A tryptophan in a loop of dihydrofolate reductase was the most distinctive residue of the site addressed by an 80-residue helical minibinder. All structures and outcomes were computed, with no experimental measurement.

Target sequence: MLVIGIMAVDPKGVIGINNGLPWHYPSELDHFRQVTDKQVIVMGRKTFETMPQDILGNRIPIVFSRDKLNSCFNRGVKCTIISSMQEFLSIQSNWSYPQIFVIGGAQIAHLFLEYNLISEFIMTEIYKPYKGDVYFNLTLLDGWHKTILTKTKDYTICRLTR

Starting binder sequence: QSKKEKKEEMERLMKKARKAQSAVKRAVKNGASDEELLKLAQRWNEVWRQIFSKFGKKGFLKGFKKFQKEMEEEEKRRKQ

In silico complex, binder last:
Amino acid sequence: MLVIGIMAVDPKGVIGINNGLPWHYPSELDHFRQVTDKQVIVMGRKTFETMPQDILGNRIPIVFSRDKLNSCFNRGVKCTIISSMQEFLSIQSNWSYPQIFVIGGAQIAHLFLEYNLISEFIMTEIYKPYKGDVYFNLTLLDGWHKTILTKTKDYTICRLTR
Amino acid sequence: QSKKEKKEEMERLMKKARKAQSAVKRAVKNGASDEELLKLAQRWNEVWRQIFSKFGKKGFLKGFKKFQKEMEEEEKRRKQ
């Protein structure tokens, strides 16, 4: 199974502020929608709680949460709640999906990278610096081979492979 | 890198994929530690990453569909 990271970051690794995005780039959000459409998306509880409803409705969410009693019902979507890596590996062992997308937050993305579970990372590099309180550690991608997918006036989208 | 050599390499990697999947499945069933499960999952993902690297996205999807079909057939035989 391929495990694909997908995120947008500023030059210093900022991915969020006050439970939201620091920027407003509708075309970048459309890129995320197109790439993840009808796919399995893996995330932490905070990311799930702040995800736009239209995104959740067209995907298969897998949410890391120690509380199995259920954020999913509060969002009105069907999702899978897992509380351990064992539960994630049980899903992986069922061979149901050729690929899954790890969308964040930072803690979940860092976990999958540190355990060497990410096959490919699709990174949007926002040019403008932003104030933030959630950071992705960009050094975890040091030495990865970078291919430019899209370049705009406001950001570059890259594919990283090793 | 003949077409014959590529076919042989894919079959070798598919054999590795079957072994790696069986190891993860057994470890989950037996209640292995999180550390052991992660190590086995890394091996499973690494085989598919090698298939993707050597054969591209099209070769990867074809190989994964073949793997799924083989596992579904094996599962049916065990239930019958």

The binder's third helix lay against target Trp95 and Pro98, while its second helix reached target Gln92, Tyr115 and both ends of the chain. Each variant was compared with the parent sequence, the best design up to that point.

Changing Gln68 to Glu and Met71 to Phe was predicted to be harmful. Gln68 had hydrogen-bonded to the backbone of target Trp95 and Ser96, whereas Glu, which cannot donate such bonds when charged, only rested against Ser96. Phe71 lost methionine's contact with Trp95, and binder Gln21 and Phe67 also left that ring.

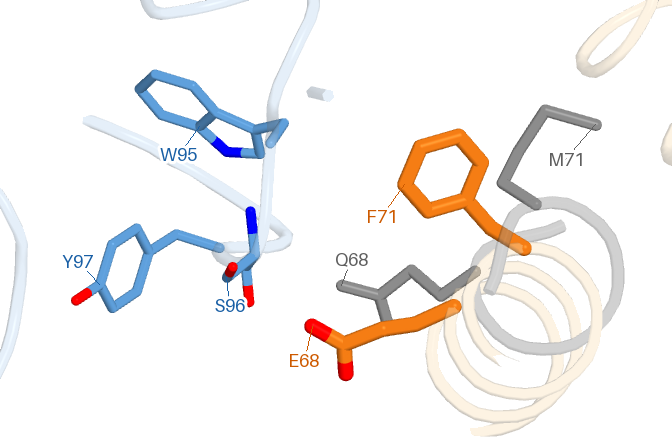
Gln68 to Glu and Met71 to Phe near target Trp95, Ser96 and Tyr97, with old side chains gray, new ones orange and target residues blue. These views use one predicted model apiece and draw its polar contacts as dashes; the discussion ignores those that don't recur across predictions.

The variant with Leu38 to Met and Phe60 to Leu scored below the parent sequence. Met38 kept target Tyr115 but lost Leu117, and the smaller Leu60 reached target Leu2 but no longer Pro98. Thinner hydrophobic packing may have been responsible, although neither change was tested alone.

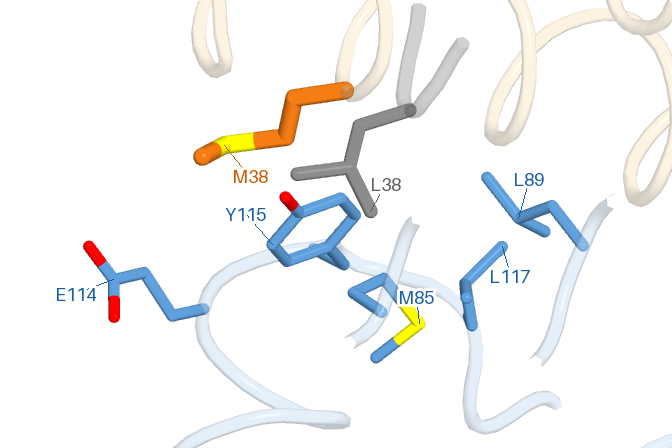
Leu38 to Met near target Tyr115 and Leu117.

Gln42 to Glu with Asn45 to Arg was strongly disfavored by the calculation, and the binder could not be placed reliably. The original amides had hydrogen-bonded to the target's Tyr115 backbone and Gln92, respectively. Glu may have lacked a needed donor, or Arg may have been too bulky.

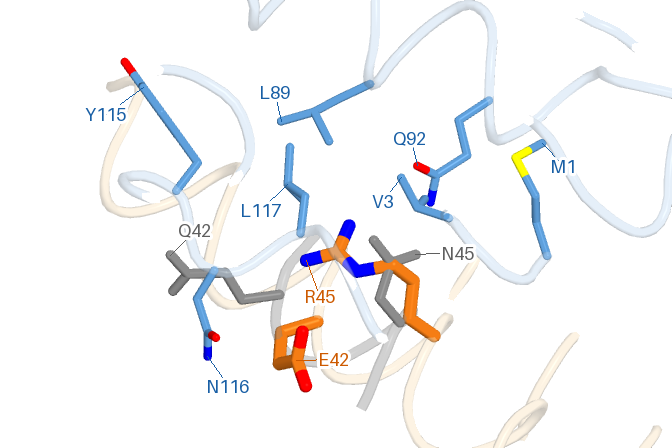
Gln42 to Glu and Asn45 to Arg near target Gln92, Tyr115 and Asn116.

Gln42 to Arg was predicted to be harmless but brought no clear gain. Arginine, a hydrogen-bond donor like glutamine, preserved the bond to the target's Tyr115 backbone and also lay against Asn116. The parent sequence was retained.

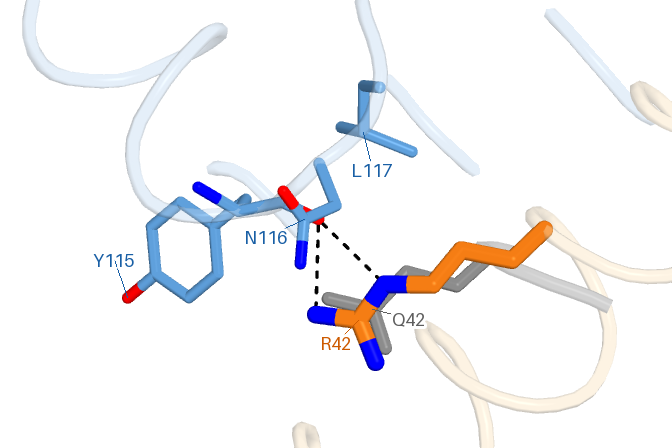
Gln42 to Arg beside target Tyr115, Asn116 and Leu117.

With Arg49 to Gln, the modelled interaction became much weaker, and no dependable binding position emerged. Arg49 had hydrogen-bonded to the backbone of target Arg162 despite their like charges. Because Arg162 ended the modelled chain, its terminal carboxylate may have suited a long, positive side chain better than a shorter, neutral one.

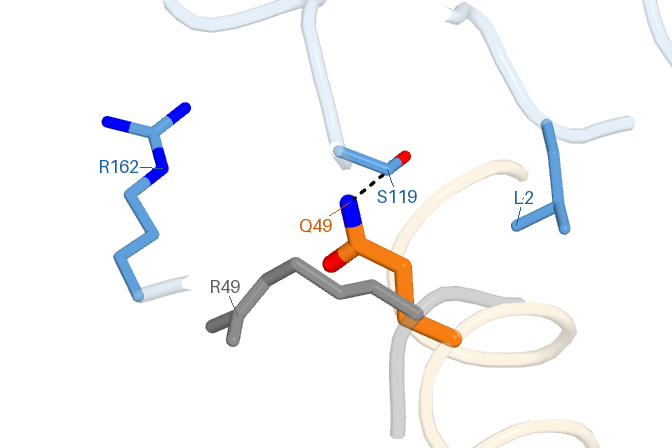
Arg49 to Gln near target Leu2, Ser119 and Arg162.

Gly31 to Gln left the score essentially unchanged and was not kept. Neither residue at this binder loop position made lasting contact with the target.

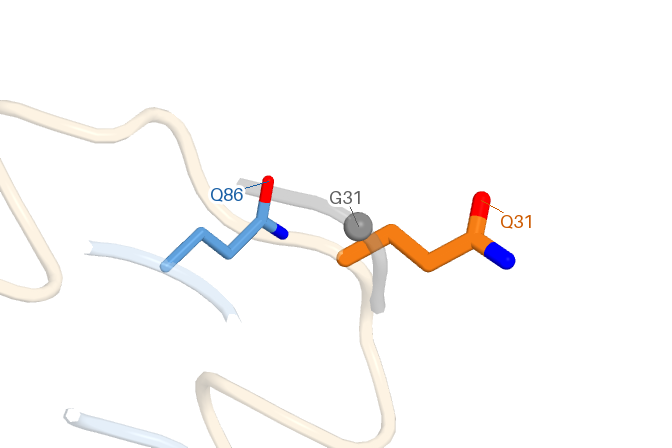
Gly31 to Gln near target Gln86.

Combining Gln42 to Thr with Asn45 to Gln gave a design inferior by the score. Gln45 kept the hydrogen bond to target Gln92 and added packing against Gln92 and Leu117. Thr42, however, was apparently too short to reach the target's Tyr115 backbone, and that loss may have outweighed the added packing.

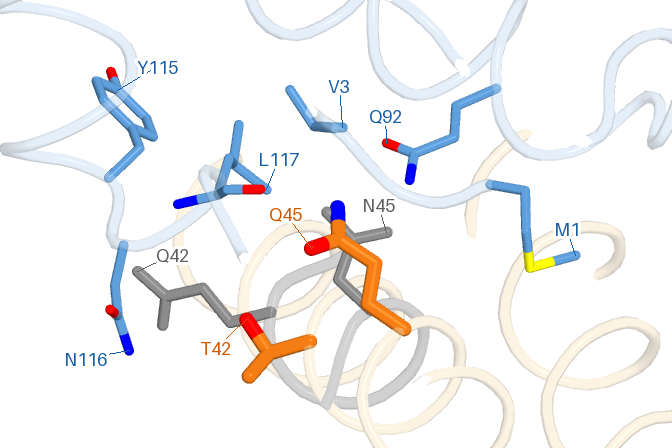
Gln42 to Thr and Asn45 to Gln near target Gln92, Tyr115 and Leu117.

Gln21 to Asn with Leu38 to Ile was predicted to be helpful, and this variant became the parent sequence. Gln21 had rested on target Trp95, while the shorter Asn only grazed Ser93 and Trp95. Ile38 kept target Tyr115 but lost Leu117, and binder Gln42 gained contact with target Asn116. These contacts did not readily explain the improvement, which could not be assigned to either change.

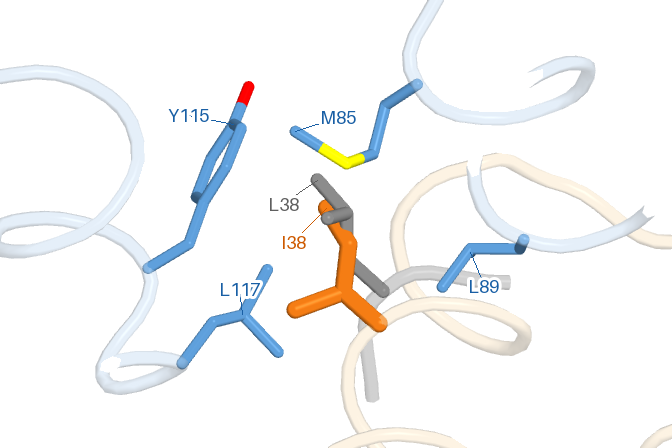
Leu38 to Ile near target Met85, Leu89, Tyr115 and Leu117.

Ile38 to Val together with Trp44 to Thr weakened the modelled interaction. Val38 still touched target Tyr115, but Thr44 lost the contacts that the large indole had made with target Met1 and Gln92, plausibly leaving a gap. Binder Gln68 also lost its bond to the target's Ser96 backbone.

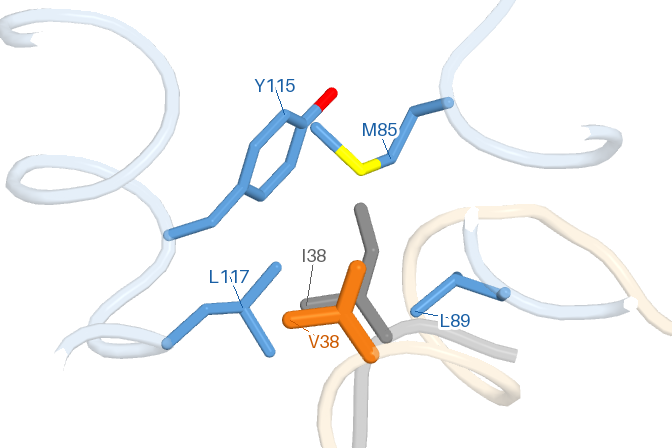
Ile38 to Val near target Leu89, Tyr115 and Leu117.

The variant carrying Leu37 to Gln and Gln68 to His scored far below the parent sequence and yielded no trustworthy complex. Leu37 had packed against target Gln86, and Gln68 had bonded to the target backbone at Trp95 and Ser96. A rigid histidine ring may have been unable to reproduce the amide's geometry, though the loss of leucine could also have mattered.

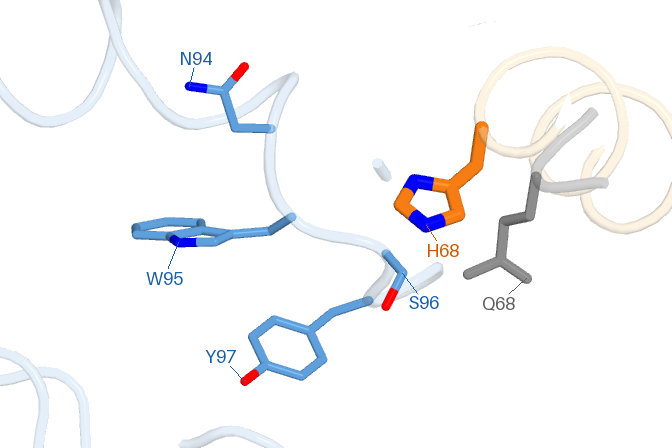
Gln68 to His beside target Trp95, Ser96 and Tyr97.

Phe52 to Arg was favored by the calculation and was carried forward. Arginine preserved the packing on target Leu2, presumably through its aliphatic stem, and binder Arg49 regained its bond to the target's Arg162 backbone. The new charge lay close to target Arg159, which would ordinarily be unfavorable. Nearby target Glu120 might have offset this, but no salt bridge was seen, so the reason for the gain remained uncertain.

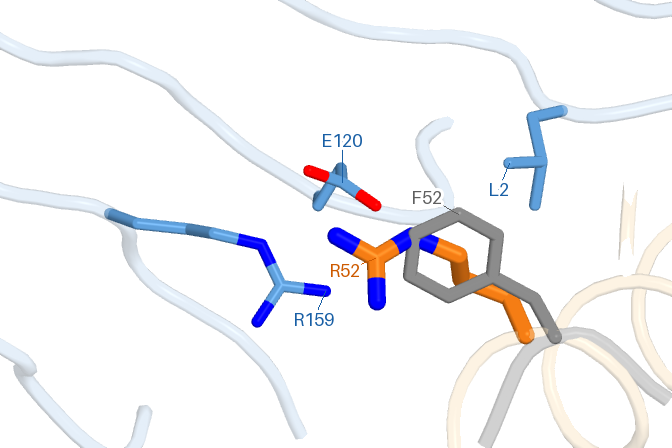
Phe52 to Arg near target Leu2, Glu120 and Arg159.

Arg49 to Val with Phe60 to Leu was predicted to be very harmful. Arg49 had packed on target Ser119 and bonded to the Arg162 backbone, whereas the short, nonpolar Val merely brushed Leu2 and Ser119. Leu60 again kept target Leu2 and lost Pro98. Given the earlier result with Gln49, removal of the arginine probably accounted for much of the decline.

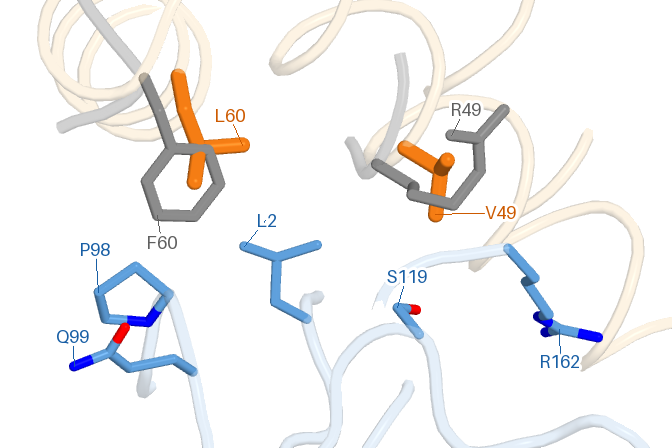
Arg49 to Val and Phe60 to Leu near target Leu2, Pro98, Ser119 and Arg162.

Gln42 to Arg, applied to the updated parent sequence, scored about level with it and was not adopted. Both side chains bonded to the target's Tyr115 backbone and touched Asn116. Binder Arg49 lost its bond to target Arg162 at no evident cost, suggesting that this bond alone did not explain the value of Arg49.

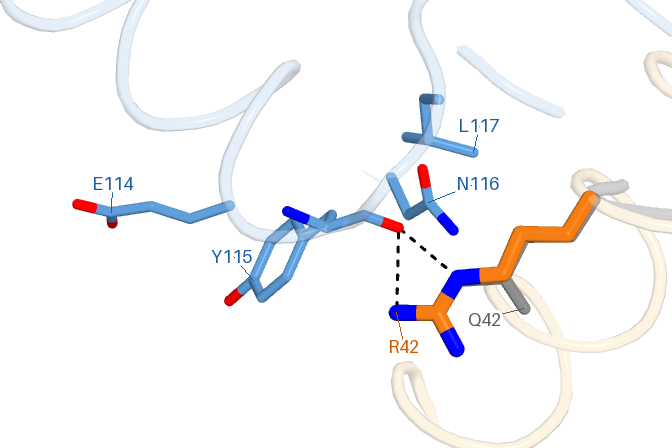
Gln42 to Arg beside target Glu114, Tyr115 and Asn116.

Gln1 to Met made no appreciable difference to the prediction and was also set aside. The binder's first residue had no stable contact with the target in either form.

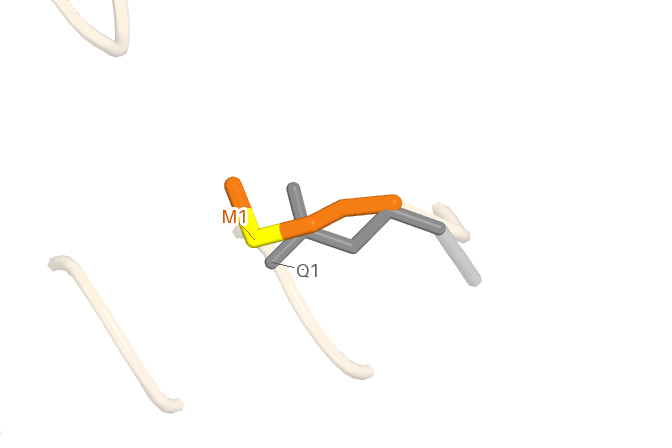
Gln1 to Met, with no target residue close enough to be drawn.

Leu37 to Tyr with Gln68 to Leu was markedly inferior by the score. Tyr37 packed on target Leu89 in place of Gln86, and Leu68, lacking polar side-chain atoms, touched target Ser96 but made none of glutamine's backbone bonds. Binder Phe67 and Met71 left target Trp95 while binder Val24 and Trp44 met it, a rearrangement that apparently did not compensate.

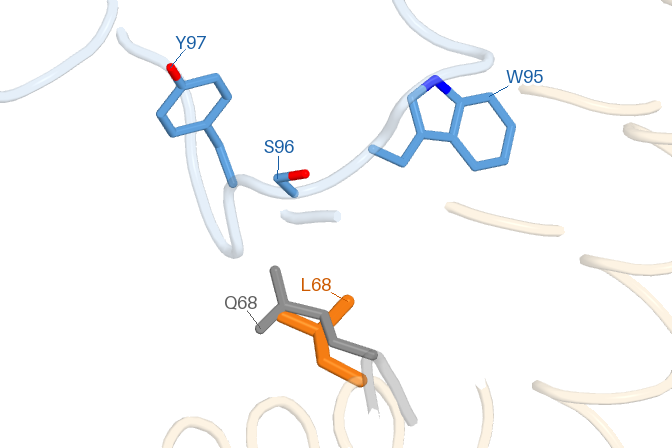
Gln68 to Leu beside target Trp95, Ser96 and Tyr97.

The best design overall combined Gln21 to Asn, Leu38 to Ile and Phe52 to Arg. It scored far above the starting binder, and its interface was predicted with confidence.

Final binder sequence: QSKKEKKEEMERLMKKARKANSAVKRAVKNGASDEELIKLAQRWNEVWRQIRSKFGKKGFLKGFKKFQKEMEEEEKRRKQ

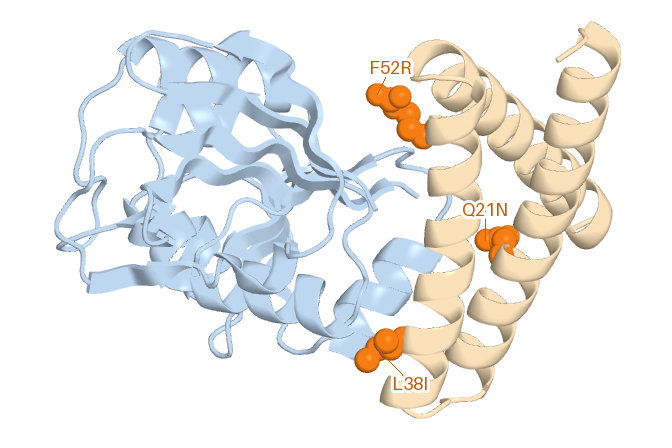
The final complex, with the target pale blue, the binder pale orange and the side chains that differ from the start as orange spheres.

The predictions favored a binder that combined hydrophobic cover with polar side chains reaching the target backbone. Binder Phe64, Phe67 and Met71 covered target Trp95, while Phe60 and Leu61 packed on target Pro98. Binder Trp44, Trp48 and Ile38 met target Gln92, Met1 and Tyr115, respectively. Among polar positions, the calculation favored Arg49 near the target's chain end, Arg52 over target Leu2, and a long donor, Gln or Arg, at position 42 for the target's Tyr115 backbone. It also favored keeping binder Asn45 against target Gln92 and binder Gln68 against the Trp95 loop, although these were only changed in pairs.

The clearest change to avoid was replacing Arg49. Variants that removed the Gln68 amide, placed Glu or Thr at position 42, or shrank Trp44 or Phe60 were also disfavored, each alongside a second change. Like charge near target Arg159 or Arg162 was not in itself a reason to reject a binder arginine.